Client: The target is an acetyltransferase from Paraglaciecola: MPECYKTQVNAFYQLELNDLYAILCLRQDVFINEQQSIYKDIDNFDQSSLHVCIYCEAELVAYARVREAKVRALAKIERVVCTTSHRGKGLGVTLIRECLELIKHKYSGVDVMLSAQTVASEFYQQFGFRCQGLPYDDGGIEHIDMHLVK

The starting nanobody is: QVQLVESVGGLVQPGDSLRLSCAASGPTSSLQVMAWFRQVPGKEREFVSHIDWRDRTKYADSVEGRFTISRDSAKRTVYLQMNTLAPEDTAAYYCAASKYLLVGMTSEKDYLSWGQGTLVTVSS

A model of the two together, with the target as the first chain:
């Protein structure tokens, strides 16, 4: 299959309605339907977030959101997801690298964190994230906080 | 690295028109917005106009109604049509581009790639 992937980064109010709808559909398909994680996915942080989308032609195939934490200089990468049919093609690596580059551009000098499912913690370690604190339950799935170490 | 090359500017009279172009090369498929800025020596670069990949446009108040930004996606080129030029439009004009479409996009810090600039002089 020829390389067809295009990354787009938009602030919330720059998204077209159909882009927003596709984002919410992808998050629902993976987190709720596939992973069976009962969790308030639409949490009112999307409006203040930057939306990192990977498209194959017109289809949204991978997504993450990036935001600054409300009370301090800390950037979060959240809602990391890839559609089932496009997994194993390096989209996860591309997505995280795009998020980190965006954070350096927009939120220069802040710490970076994410809440990883523990089974995915090794994946994030390759970018310099390291586990911090103890595992906890989130939506029925074990998670651990990870912070980017320079 | 995306490279941006502006057309040659010029010396014109007040009331004249001039069209600038900016050609993008390199890894341009990720670009979401292209912009024009201008700079008078000794001052910061100021926003003139931008256009995104859906052809949505924005203009600085000082040029709205006189300047028109457009693009040719097939050629990866953005244009600035400058009509009714006045001496205050004298500046170095810079093309800029970003793969990020964020809020505002009117500050030079919002743009990742820059051309070397081209001089437009409107005689008084």
């Amino acid at each position: 299959m020829p390389e067809c992937y295009k990354t787009q980064v938009n602030a919330f109010y720059q998204l077209e309605l159909n882009d927003l709808y596709a984002i919410l559909c992808l998050r629902q398909d993976v987190f709720i339907n596939e992973q069976q994680s009962i969790y308030k996915d639409i949490d009112n942080f999307d409006q203040s977030s930057l939306h990192v989308c990977i498209y194959c032609e017109a289809e949204l195939v991978a997504y993450a959101r990036v935001r600054e934490a409300k009370v301090r200089a800390l950037a979060k990468i959240e809602r990391v997801v890839c559609t089932t049919s496009h997994r194993g093609k390096g989209l996860g690596v591309t997505l995280i690298r795009e998020c980190l580059e965006l954070i350096k551009h927009k939120y220069s000098g802040v710490d970076v964190m994410l809440s990883a499912q523990t089974v995915a913690s090794e994946f994030y370690q390759q970018f310099g994230f390291r586990c911090q604190g103890l595992p906890y339950d989130d939506g029925g799935i074990e998670h651990i906080d990870m912070h980017l170490v320079k | 690295q995306v490279q941006l090359v502006e057309s040659v500017g010029g010396l014109v009279q007040p009331g004249d028109s001039l069209r600038l172009s900016c050609a993008a090369s390199g890894p341009t498929s990720s670009l979401q917005v292209m912009a024009w800025f201008r700079q008078v020596p000794g001052k910061e670069r100021e926003f003139v106009s931008h256009i995104d990949w859906r052809d949505r446009t924005k203009y600085a108040d000082s040029v709205e109604g006189r300047f028109t930004i457009s693009r040719d996606s097939a050629k990866r080129t953005v244009y600035l049509q400058m009509n009714t030029l006045a001496p205050e439009d004298t500046a170095a004009y810079y093309c800029a581009a970003s793969k990020y479409l964020l809020v505002g996009m009117t500050s030079e810090k919002d743009y990742l790639s820059w051309g070397q600039g081209t001089l437009v002089t409107v005689s008084s």

Consultant: All structures and binding changes here are computed predictions, not observations.

Client: Numbering sequentially along each chain, what does L102W in the binder's CDR3 do?

Consultant: The original leucine rests against target Leu50. This mutant ranks lower than the start, which stays the baseline. Tryptophan also reaches target His105 and Lys106, and binder Lys109 gains a backbone hydrogen bond to His105, so the contacts don't explain the drop.

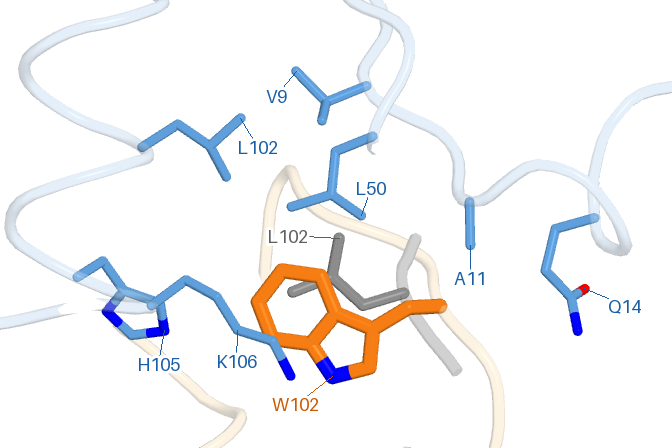
L102W near target Leu50, His105 and Lys106, with the old side chain gray, the new one orange and the target's residues blue. Here and below, any dashes link polar atoms that lie close in one sampled model; some don't hold up in repeat predictions, and the text doesn't count them.

Client: And L102W together with V103E?

Consultant: Next to that leucine, binder Val103 only grazes target Ala11. The pair is predicted to boost binding and becomes the baseline. Tryptophan makes the same contacts as before, Glu103 hydrogen-bonds to target Gln14, and binder Ser30 bonds to target Thr7's backbone. Since L102W alone ranks lower, V103E makes the difference, probably by offering polar partners that valine's side chain lacks.

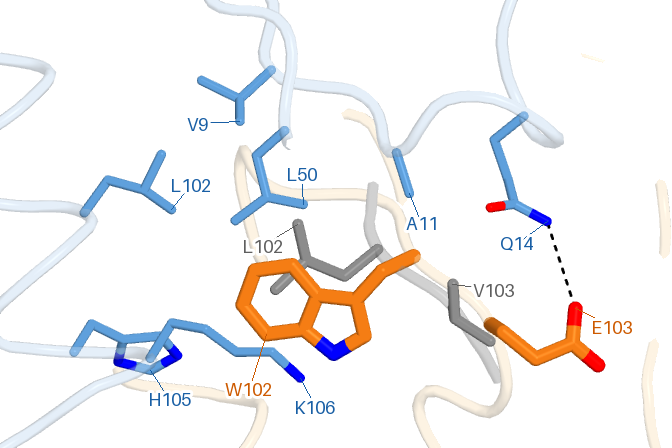
L102W and V103E near target Gln14, Leu50, His105 and Lys106.

Client: What about S29R in CDR1 with R56F in CDR2?

Consultant: Binder Ser29 brushes target Lys6, and binder Arg56 brushes target Gln14 and Glu16. Predicted binding is about unchanged, so the baseline stays. Arg29 hydrogen-bonds to target Tyr5's backbone, while Phe56 finds no lasting partner. Binder Lys99 gains a backbone bond to target Val9, but binder Arg54 stops packing against Glu16. Gains and losses may cancel.

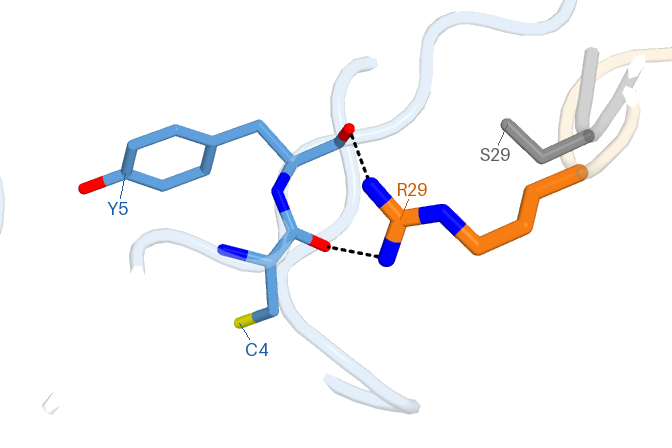
S29R beside target Cys4 and Tyr5.

Client: How does D110L fare?

Consultant: Binder Asp110, in CDR3, has only slight contact with target His105. The swap is predicted to weaken binding sharply, leaving no reliable placement on the target. So light a contact doesn't explain that; perhaps aspartate supports the loop's shape.

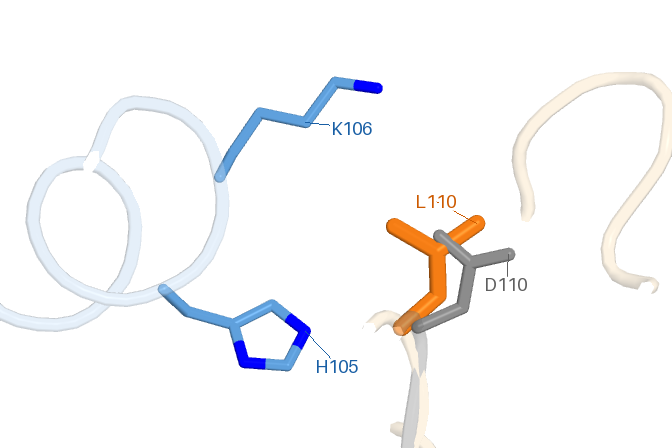
D110L overlaid on the baseline's pose, near target His105 and Lys106.

Client: Suppose we combine R56N and K99N?

Consultant: Binder Arg56 is marginal, but Lys99 in CDR3 forms salt bridges with the target's helix residues Glu98 and Glu101. The mutant ranks far lower, and its position is uncertain. Losing the positive charge facing those glutamates is a plausible cause, though neither swap is isolated.

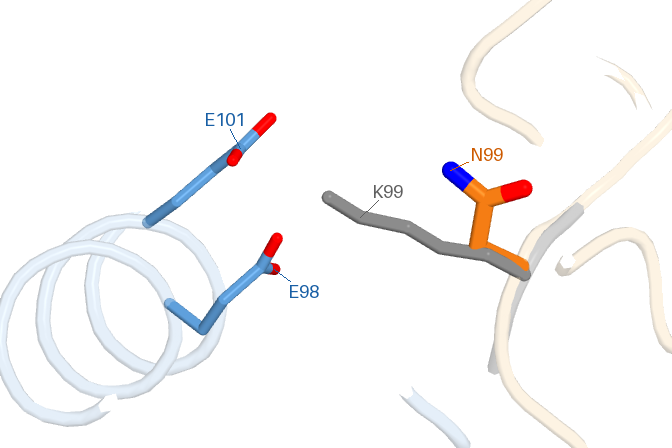
K99N overlaid on the baseline's pose, near target Glu98 and Glu101.

Client: What happens with L101F and Y111F, both in CDR3?

Consultant: Binder Leu101 pairs backbone to backbone with target Val9 and Ala11 and leans on Gln14; binder Tyr111 skims target His105. Together the swaps are predicted to impair binding severely, with no dependable docking. A bulky ring might disturb the strand pairing, but the lost tyrosine hydroxyl could also matter.

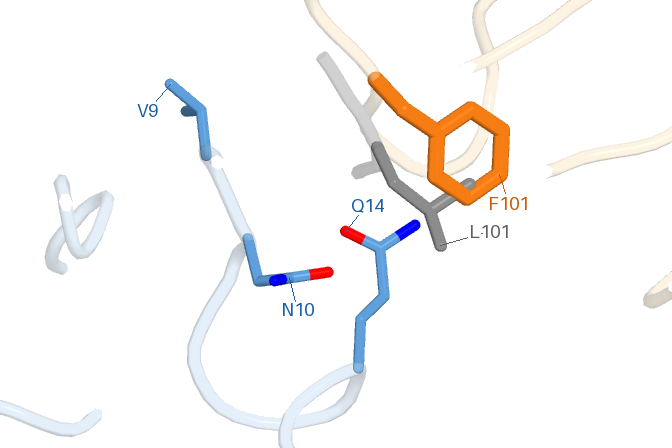
L101F near target Val9, Asn10 and Gln14.

Client: And Y100D?

Consultant: Binder Tyr100 nestles against target Val9, Leu102 and His105, and hydrogen-bonds to that leucine's backbone. This mutant is predicted to bind far worse, and no convincing complex emerges. Aspartate probably cannot replace the ring's packing, and it brings a charge to a largely nonpolar patch.

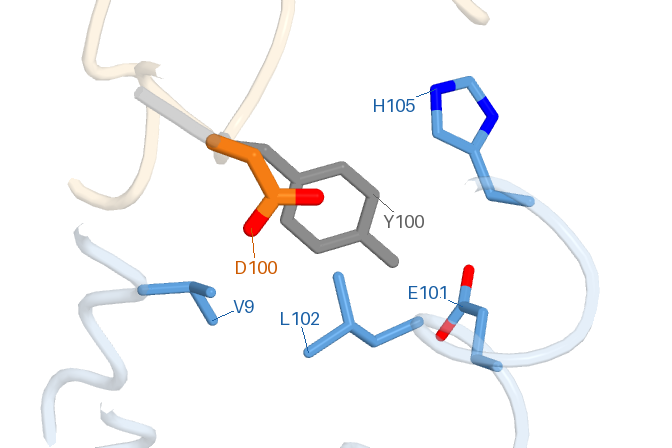
Y100D overlaid on the baseline's pose, near target Val9, Leu102 and His105.

Client: What does W53R do in CDR2?

Consultant: In the baseline, binder Trp53 hardly contacts target Asn10. The swap is predicted to strengthen binding, so it joins the baseline. Arg53 forms a salt bridge with target Asp19. A long, positive side chain seems to suit this acidic region better than an underused ring.

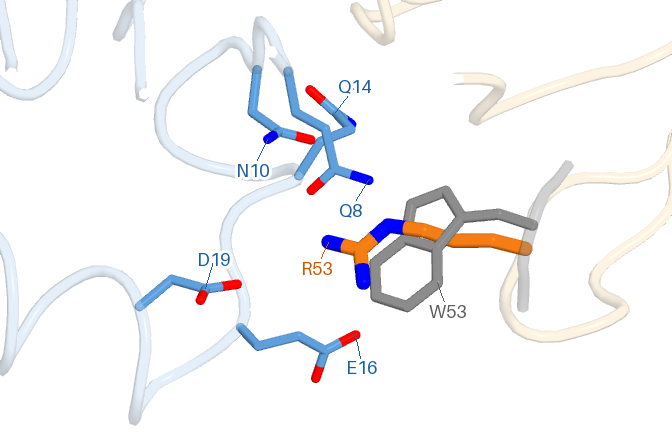
W53R near target Asn10, Glu16 and Asp19.

Client: How about W102Y with E103P?

Consultant: Binder Trp102 now lies against target Leu50, Leu102, His105 and Lys106, while binder Glu103 only grazes target Gln14. The pair is predicted to diminish binding and is dropped. Tyr102 hydrogen-bonds to His105 and keeps Lys106 but loses both leucines; Pro103 just skims target Ala11 and Gln14. Reduced hydrophobic packing or proline's constraint on the loop could be responsible.

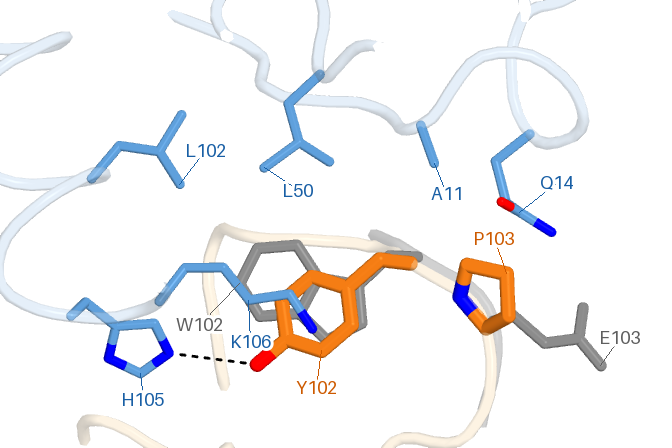
W102Y and E103P near target Gln14, Leu50, His105 and Lys106.

Client: And S29E with K99D?

Consultant: Here binder Ser29 sits against target Lys6, and binder Lys99 has both salt bridges plus its backbone bond to target Val9. The mutant ranks far lower, without a trustworthy pose. Aspartate would face target Glu98 and Glu101, so repulsion is likely, although S29E may contribute.

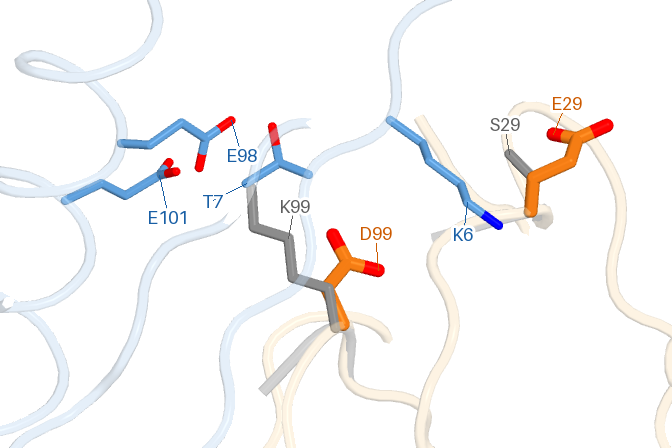
K99D and S29E overlaid on the baseline's pose, near target Lys6, Glu98 and Glu101.

Client: What comes of Y100W and D110Y?

Consultant: Binder Tyr100 covers target Val9, Leu102 and His105, and binder Asp110 brushes that histidine. These swaps are predicted to weaken binding greatly, and the arrangement becomes uncertain. Two larger side chains may crowd the helix. Each position also suffers when changed alone to another residue, so either could be at fault.

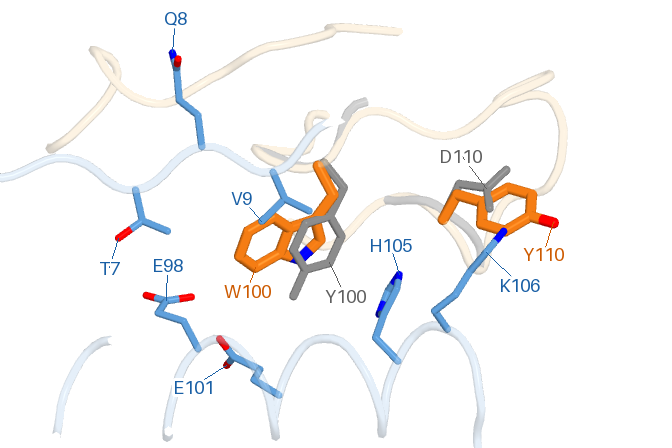
Y100W and D110Y overlaid on the baseline's pose, near target Val9, His105 and Lys106.

Client: What about Y100F with L112Y?

Consultant: Binder Tyr100 and Leu112, both in CDR3, share target His105 as a packing partner. The mutant is predicted to bind much worse and cannot be placed reliably. Phenylalanine lacks the hydroxyl that may help seat the ring, while tyrosine at 112 adds bulk. Their effects can't be separated.

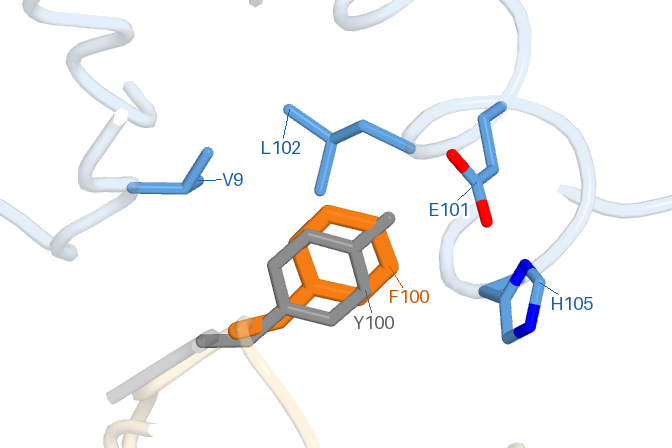
Y100F near target Val9, Leu102 and His105.

Client: And K99R?

Consultant: Binder Lys99 bridges target Glu98 and Glu101 and bonds to Val9's backbone. The mutant ranks about level, so lysine stays. Arginine preserves all of this and adds packing against target Thr7, suggesting that positive charge matters more than which residue supplies it.

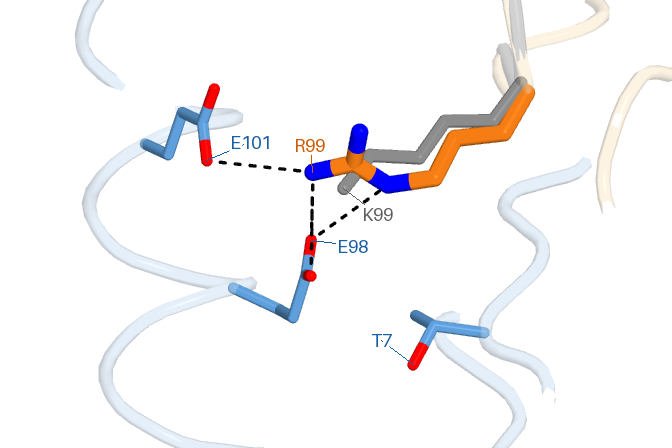
K99R near target Thr7, Glu98 and Glu101.

Client: What if K99D accompanies W102Y?

Consultant: Binder Lys99 holds the target's glutamate pair, and binder Trp102 covers the patch around target Leu50. The combination is predicted to diminish binding drastically, with no credible docking. W102Y keeps a pose when paired with E103P, which points toward charge reversal at 99 without proving it.

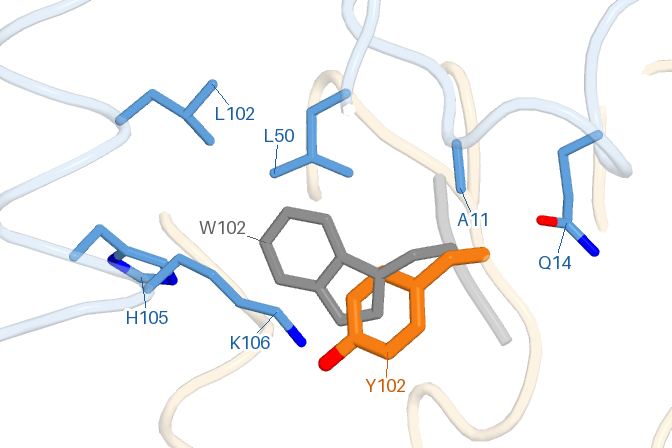
W102Y overlaid on the baseline's pose, near target Leu50, His105 and Lys106.

Client: How do R54K and L112P fare?

Consultant: Binder Arg54, in CDR2, packs and forms a salt bridge with target Glu16, and hydrogen-bonds to Gln14's backbone. Binder Leu112 rests on target His105. The pair is predicted to improve binding and becomes the baseline. Lys54 merely grazes Glu16, while Pro112 keeps the His105 contact. Binder Arg53 now takes Arg54's former partners. That rearrangement or a stiffer CDR3 might help, but neither swap can be credited alone.

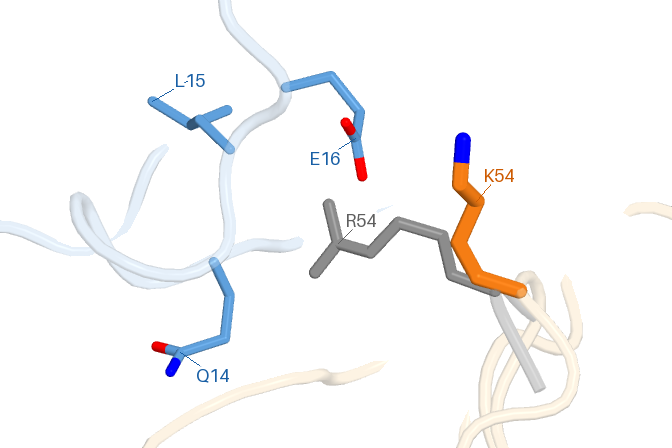
R54K near target Gln14, Leu15 and Glu16.

Client: And K99L with D110L?

Consultant: Binder Lys99 still bridges target Glu98 and Glu101, and binder Asp110 lightly touches target His105. This mutant ranks far lower, with no well-defined complex. Leucine cannot form salt bridges, but D110L alone already causes a large predicted loss, so this says little about 99.

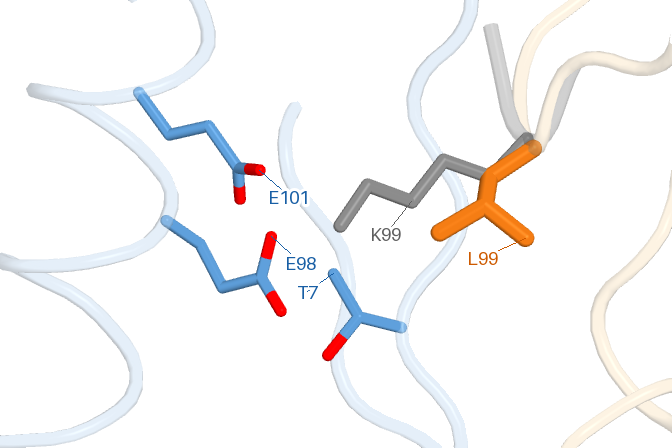
K99L overlaid on the baseline's pose, near target Thr7, Glu98 and Glu101.

Client: Which design comes out best?

Consultant: The one carrying W53R, R54K, L102W, V103E and L112P. It is predicted to bind far better than the start, with moderate confidence in its interface: QVQLVESVGGLVQPGDSLRLSCAASGPTSSLQVMAWFRQVPGKEREFVSHIDRKDRTKYADSVEGRFTISRDSAKRTVYLQMNTLAPEDTAAYYCAASKYLWEGMTSEKDYPSWGQGTLVTVSS

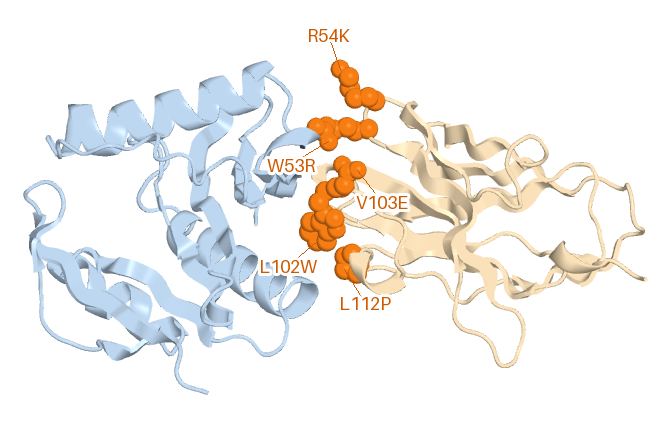
The final complex, with the target pale blue, the binder pale orange and the side chains that differ from the start as orange spheres.

Client: So what does this target want from a binder?

Consultant: The predictions favor a CDR3 that pairs with the target's strand at Val9 and Ala11, through the backbone of binder residues 99 and 101, while covering the neighboring helix. Binder position 99 suits lysine or arginine, facing target Glu98 and Glu101. Binder Tyr100, Trp102 and Pro112 supply packing across target Val9, Leu50, Leu102, His105 and Lys106. Tryptophan is favored only alongside binder Glu103, although that glutamate makes no firm contact in the final model.

Outside CDR3, they favor arginine at binder position 53, toward target Glu16 and Asp19, while binder Ser30 and Gln32 hydrogen-bond to the target strand's backbone.

They disfavor aspartate at binder position 100 and leucine at 110. Removing the positive charge at 99, putting other rings at 100 or enlarging Leu101 also looks risky, though that evidence comes only from paired swaps.